Scientist: What surface does this nanobody cover on its target, a bacterial cupin domain protein? Both chains are numbered sequentially, without an antibody numbering scheme.

Target: MLIDFEQLDETEIKNFYGGTQSTYARMFADESNRIMRGRLAPGASIGPHTHETGSEIIFILSGTGKAFCGGATEALTPGMCHYCPKGHTHSLTADGAEALVFFAVVPQQ

Starting binder: QLQLVESGGGLVQAGGSMRLSCAASRNIPFLSMGWHRQAPGKQRELVAKILEVIPSYADSVKGRFTISRDNTKNTVYLQMNSLKVEDTAVYYCAAYRSSKKVDYWGQGTQVTVSS

Colleague: It covers strands bearing the target's Ile13, Met27 and Arg34, plus neighboring loops. All structures and outcomes here are computed expectations, not measurements, and real binding may differ. Substitutions are always in the binder, and each design is built on and compared with the incumbent, the best so far.

Scientist: What does p.Leu31Tyr + p.Ser98Phe do? In CDR1, Leu31 rests on target Ala29 and Asp30; in CDR3, Ser98 grazes target Leu8, Met27 and Phe28.

Colleague: It brings a large predicted loss. The binder cannot be placed reliably, perhaps because one or both rings lack room.

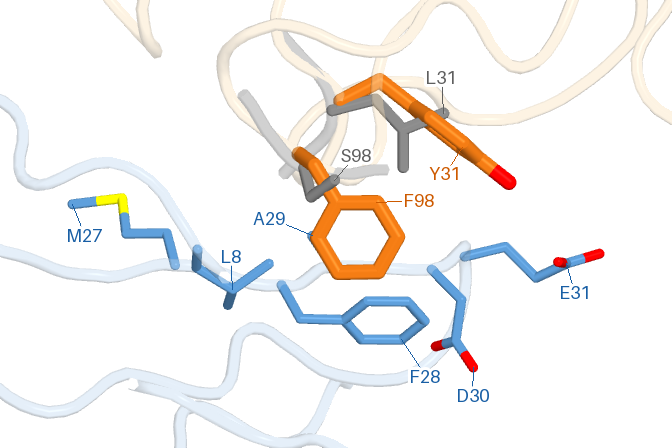
Substitutions p.Leu31Tyr + p.Ser98Phe are overlaid on the incumbent's pose, with old side chains gray, new ones orange, and target residues, including Phe28 and Ala29, blue. Each close-up shows one of several predicted models, with close polar atoms joined by dashes; the text goes by what most predictions agree on, which may be fewer bonds.

Scientist: And p.Arg26Gln + p.Leu51Arg + p.Arg97Tyr? Arg26 forms a salt bridge with target Glu31, CDR2's Leu51 touches target Ile13 and Met27, and Arg97 lies against target Phe28, pairing backbones with Ala29.

Colleague: Predicted binding is far weaker, with no dependable pose. Losing a salt bridge or putting charge on a hydrophobic patch could each contribute.

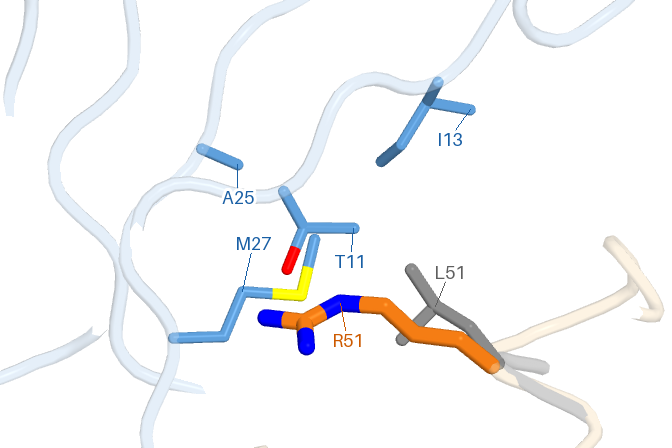
Substitution p.Leu51Arg is overlaid on the incumbent's pose near target Ile13 and Met27.

Scientist: What about p.Pro29Val + p.Ser98Pro? Pro29 only brushes target Gln108, much as Ser98 brushes its partners.

Colleague: This is a much poorer predicted binder. Its placement is uncertain; proline may distort CDR3.

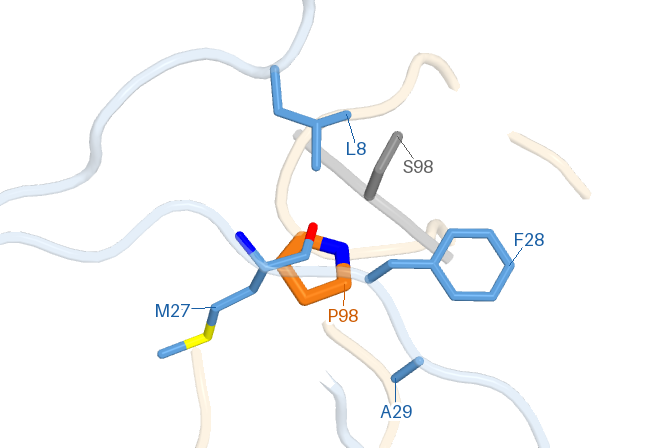
Substitution p.Ser98Pro is overlaid on the incumbent's pose beside target Leu8, Met27 and Phe28.

Scientist: Next is p.Phe30Lys + p.Ser99Lys. Phe30 nestles among target Ser32, Asn33, Arg34, Val106 and Gln108, while Ser99 hydrogen-bonds to the backbone of target Asp9.

Colleague: The predicted loss is large, and no trustworthy pose emerges. Lys30 may be unwelcome beside the target's positive Arg34.

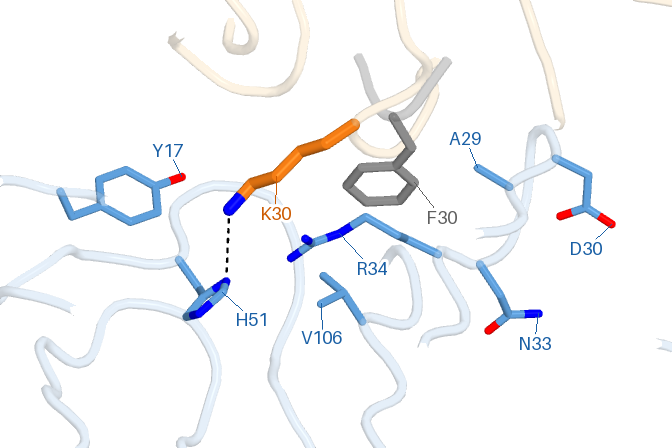
Substitution p.Phe30Lys appears with target Asn33, Arg34 and Val106.

Scientist: How does p.Arg97Ile + p.Ser98Tyr fare, changing both neighbors of target Phe28?

Colleague: Predicted binding is much weaker. Without a reliable pose, I can only suspect that the new shapes disturb the backbone pairing with target Ala29.

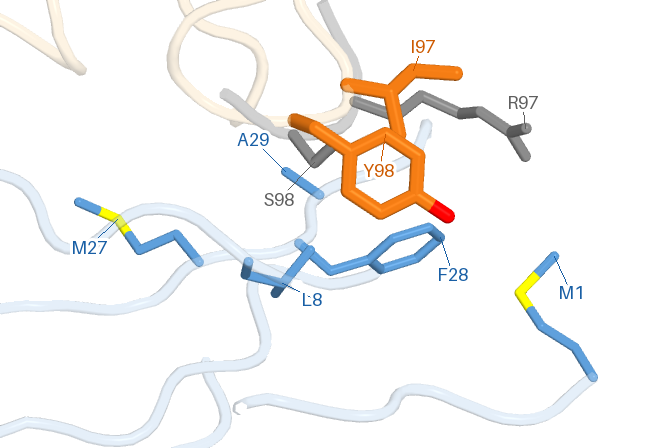
Substitutions p.Arg97Ile + p.Ser98Tyr appear with target Leu8, Phe28 and Ala29.

Scientist: And p.Ile28Val + p.Leu31Ile? Ile28 skims target Glu31, and Leu31 covers target Ala29 and Asp30.

Colleague: Predicted binding is essentially unchanged, so the starting design remains the incumbent. Val28 settles against target Glu31 and Ile31 keeps leucine's partners, suggesting that similar aliphatic side chains are tolerated.

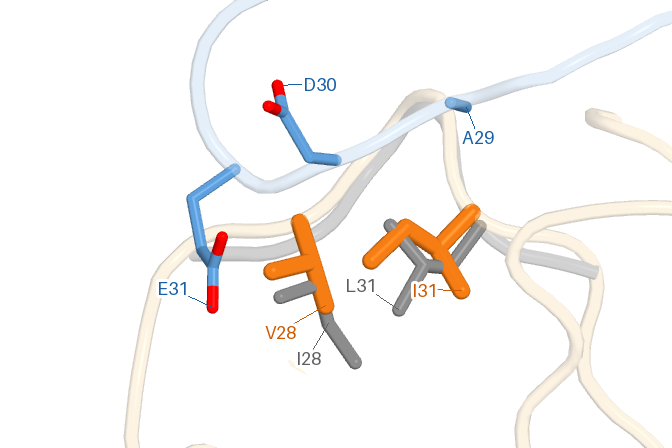
Substitutions p.Ile28Val + p.Leu31Ile are shown with target Ala29, Asp30 and Glu31.

Scientist: What of p.Pro29Val + p.Phe30Leu? Pro29 is near target Gln108, and Phe30 occupies the patch around target Arg34.

Colleague: That gives a predicted gain and becomes the incumbent. Val29 lightly touches target Thr53 and Gln108; Leu30 keeps phenylalanine's partners except Val106. Leucine may fit more comfortably, though neither substitution is tested alone.

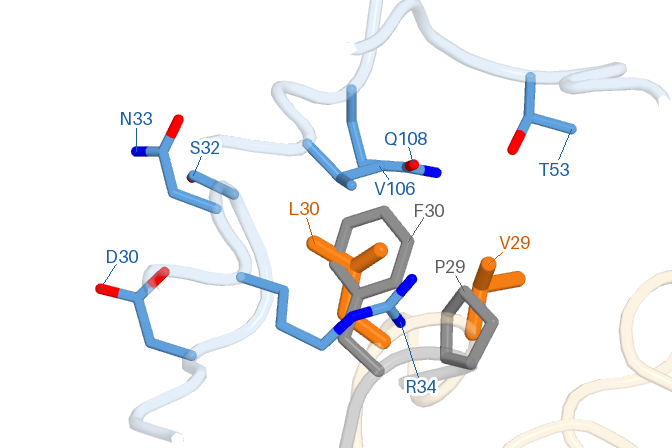
Substitutions p.Pro29Val + p.Phe30Leu appear with target Arg34, Thr53, Val106 and Gln108.

Scientist: Then p.Leu51Phe + p.Ser98Thr? Leu51 sits on target Ile13 and Met27, and Ser98 now grazes target Leu8 and Met27.

Colleague: It is a better predicted binder, and both substitutions carry forward. Phe51 additionally reaches target Phe16 and Arg34, Thr98 presses against target Leu8 and Phe28, and binder Ser99 gains a hydrogen bond to target Thr11. Fuller hydrophobic packing probably helps.

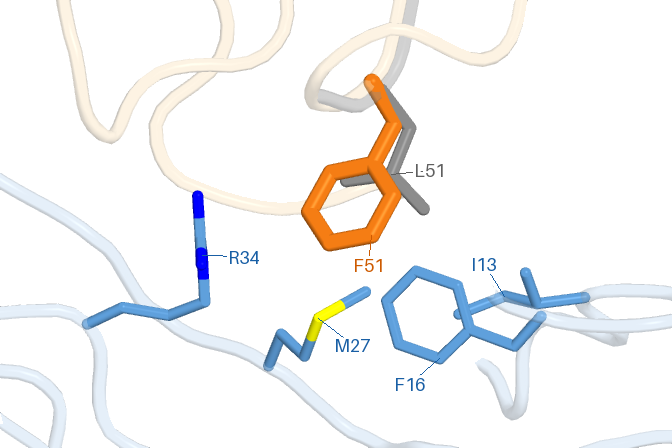
Substitution p.Leu51Phe is drawn among target Ile13, Phe16, Met27 and Arg34.

Scientist: What about p.Ser99Ala + p.Lys100Thr? Ser99 has that bond to target Thr11, and Lys100 hydrogen-bonds to the backbone of target Gln7.

Colleague: Predicted binding is stronger, making this the incumbent. Thr100 hydrogen-bonds to target Asp9, Ala99 only skims target Asp9 and Thr11, and binder Thr98 loses its packing against target Phe28. The new bond may compensate, but the contacts don't clearly explain the gain.

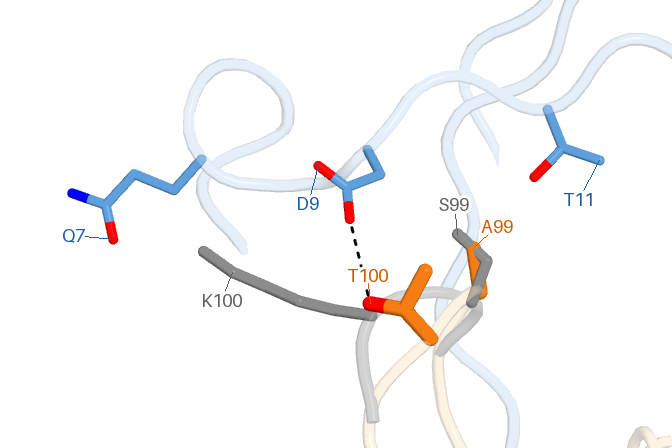
Substitutions p.Ser99Ala + p.Lys100Thr appear with target Gln7, Asp9 and Thr11.

Scientist: And p.Ser32Thr + p.Ile54Val + p.Ser56Glu? Ile54, in CDR2, leans on target Phe16; neither serine touches the target consistently.

Colleague: A predicted gain follows, and all three are kept. Val54 meets target Ile13 and Phe16, while Thr32 and Glu56 have no lasting partners. Binder Asn27, Glu52 and Ala99 gain packing against target Glu31, Tyr17 and Met27, respectively. The loops may seat better, but no single substitution can be credited.

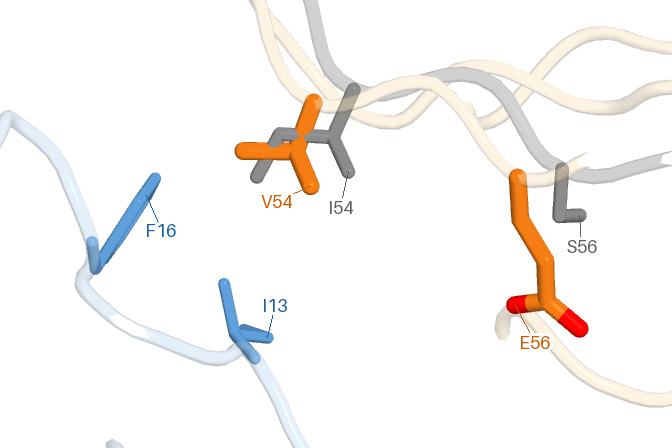
Substitutions p.Ile54Val + p.Ser56Glu are shown with target Ile13 and Phe16.

Scientist: How about p.Leu30Phe + p.Phe51Leu + p.Thr98Gln? Leu30 now also touches target Val106 and hydrogen-bonds through its backbone to target Arg34. Phe51 spans the hydrophobic patch, and Thr98 contacts target Leu8.

Colleague: The result is a far poorer predicted binder. Leu51 loses target Phe16 and Arg34, Gln98 retains target Leu8, and Phe30 adds target Pro107 but loses the backbone bond. Those losses may outweigh a new hydrogen bond from binder Asn27 to target Gln108.

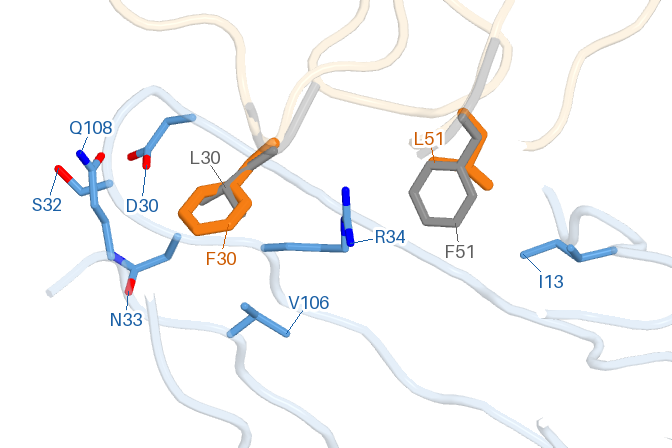
Substitutions p.Leu30Phe + p.Phe51Leu appear with target Ile13, Arg34 and Val106.

Scientist: And p.Val29Thr + p.Leu30Tyr? Val29 brushes target Arg34, Thr53 and Gln108, beside the patch Leu30 fills.

Colleague: Predicted binding is weaker. Thr29 just grazes target Thr53. Tyr30 hydrogen-bonds to the target backbone at Pro107 and Gln108 but lacks the bond to Arg34, and binder Asn27 and Ala99 lose packing. The ring may shift the binder's seating.

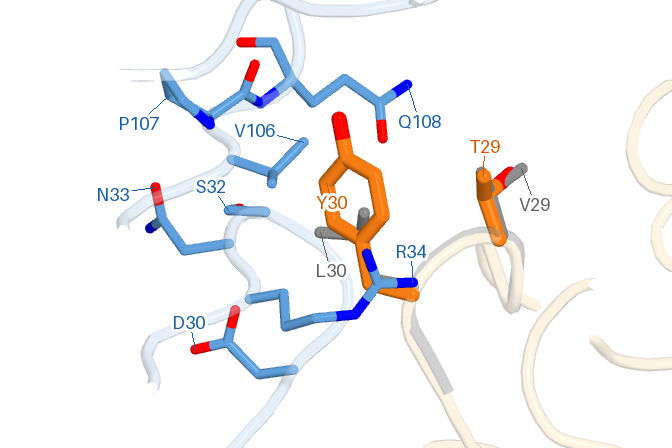
Substitutions p.Val29Thr + p.Leu30Tyr are drawn with target Arg34, Pro107 and Gln108.

Scientist: What does p.Glu52Val + p.Ala99Trp do? Glu52 hydrogen-bonds to target Tyr17 and forms a salt bridge with Arg34; Ala99 rests on target Met27.

Colleague: It causes a large predicted loss, leaving the pose unresolved. Valine cannot make those polar contacts, and tryptophan may be too bulky.

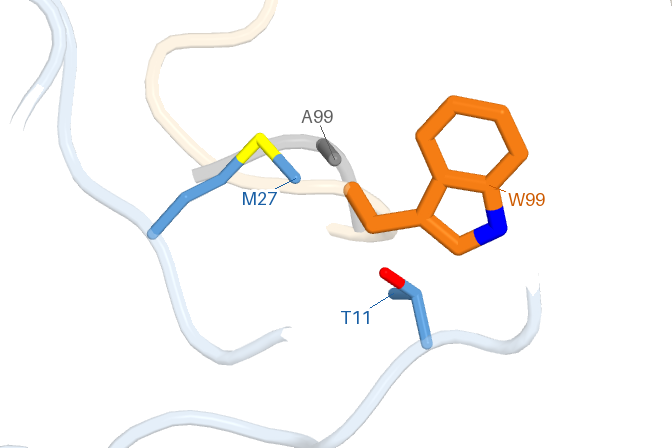
Substitution p.Ala99Trp is overlaid on the incumbent's pose near target Thr11 and Met27.

Scientist: Then p.Leu30Phe + p.Thr100Lys? Leu30 has its backbone bond to target Arg34, and Thr100 lies against target Asp9.

Colleague: Predicted binding is far weaker. Lys100 still meets target Asp9, but Phe30 again lacks the bond, and binder Ala99 loses target Met27. This fits a preference for leucine over a ring, although lysine may share responsibility.

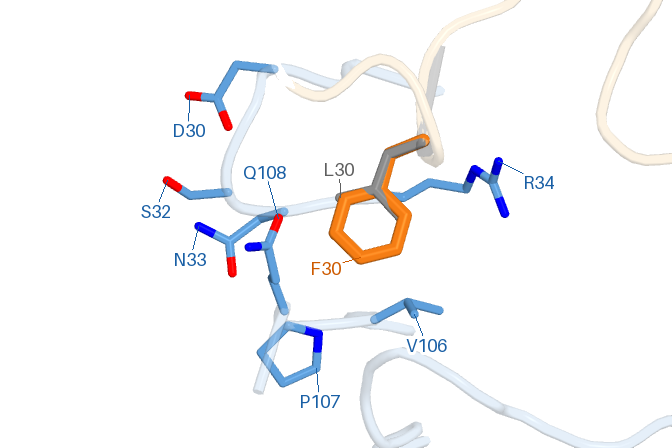
Substitution p.Leu30Phe appears with target Arg34, Val106 and Pro107.

Scientist: What about p.Val29His + p.Glu52Asp? Val29 makes only glancing contacts, whereas Glu52 engages target Tyr17 and Arg34.

Colleague: Predicted binding is about level, so the incumbent stays. His29 hydrogen-bonds to target Gln108. Asp52 loses the salt bridge but keeps the bond to target Tyr17 and touches Phe16. Either the changes offset each other or the bridge is dispensable.

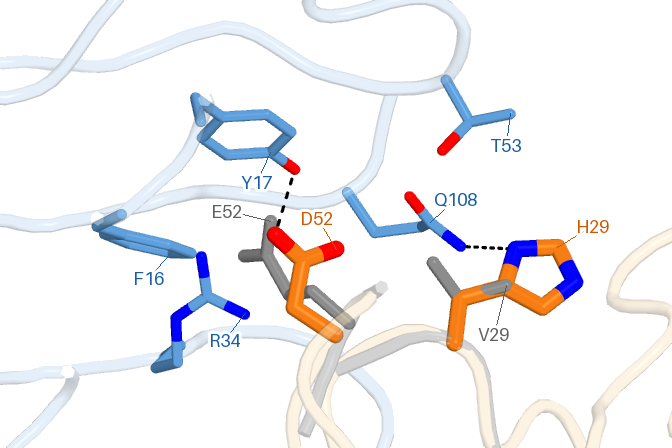
Substitutions p.Val29His + p.Glu52Asp are shown with target Phe16, Tyr17, Arg34 and Gln108.

Scientist: And p.Arg26Tyr + p.Leu30Glu? Arg26 pairs with target Glu31, and Leu30 contacts target Ser32, Asn33, Arg34, Val106 and Gln108.

Colleague: That is a large predicted loss. Tyr26 touches target Glu31 without a salt bridge. Glu30 forms one with target Arg34 and hydrogen-bonds to Gln108, but leaves Ser32 and Asn33. Binder Glu52 loses packing against that arginine, so the glutamates may compete.

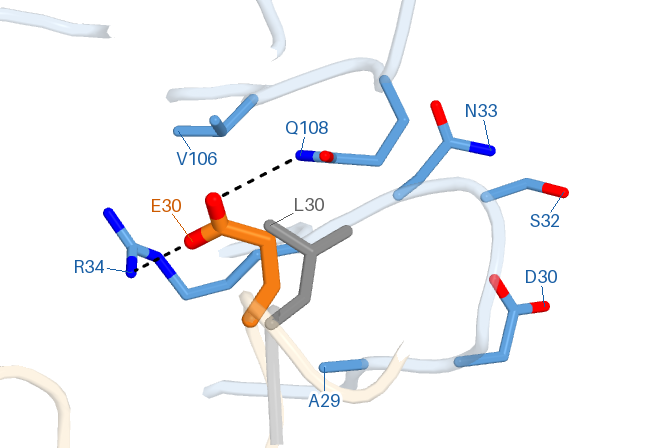
Substitution p.Leu30Glu appears with target Ser32, Asn33, Arg34 and Gln108.

Scientist: Which design is best overall?

Colleague: The incumbent carrying p.Pro29Val + p.Phe30Leu + p.Ser32Thr + p.Leu51Phe + p.Ile54Val + p.Ser56Glu + p.Ser98Thr + p.Ser99Ala + p.Lys100Thr. It is a far better predicted binder than the start, with a confidently modelled interface.

Final binder: QLQLVESGGGLVQAGGSMRLSCAASRNIVLLTMGWHRQAPGKQRELVAKIFEVVPEYADSVKGRFTISRDNTKNTVYLQMNSLKVEDTAVYYCAAYRTATKVDYWGQGTQVTVSS

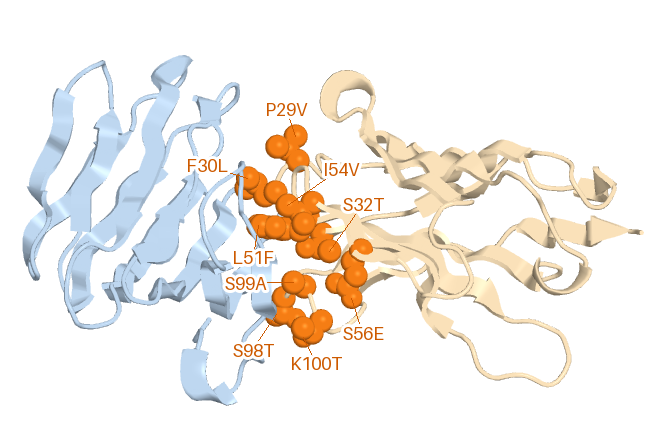
The final complex shows the target in pale blue and the binder in pale orange, with side chains that differ from the start as orange spheres.

Scientist: So what does this target want from a binder?

Colleague: The predictions favor leucine at binder position 30 beside target Arg34, with aromatic Phe51 and compact Val54 over the target's Ile13 and Phe16. They favor keeping an acidic residue at 52 bonded to target Tyr17, an aliphatic one at 31, Arg26 paired with target Glu31, and Arg97's backbone bond to target Ala29. Small side chains suit binder positions 98 to 100.

They disfavor rings or charges at 30, leucine or arginine at 51, proline at 98, and bulk at 98 to 100. Because substitutions always come in groups, each preference remains an inference.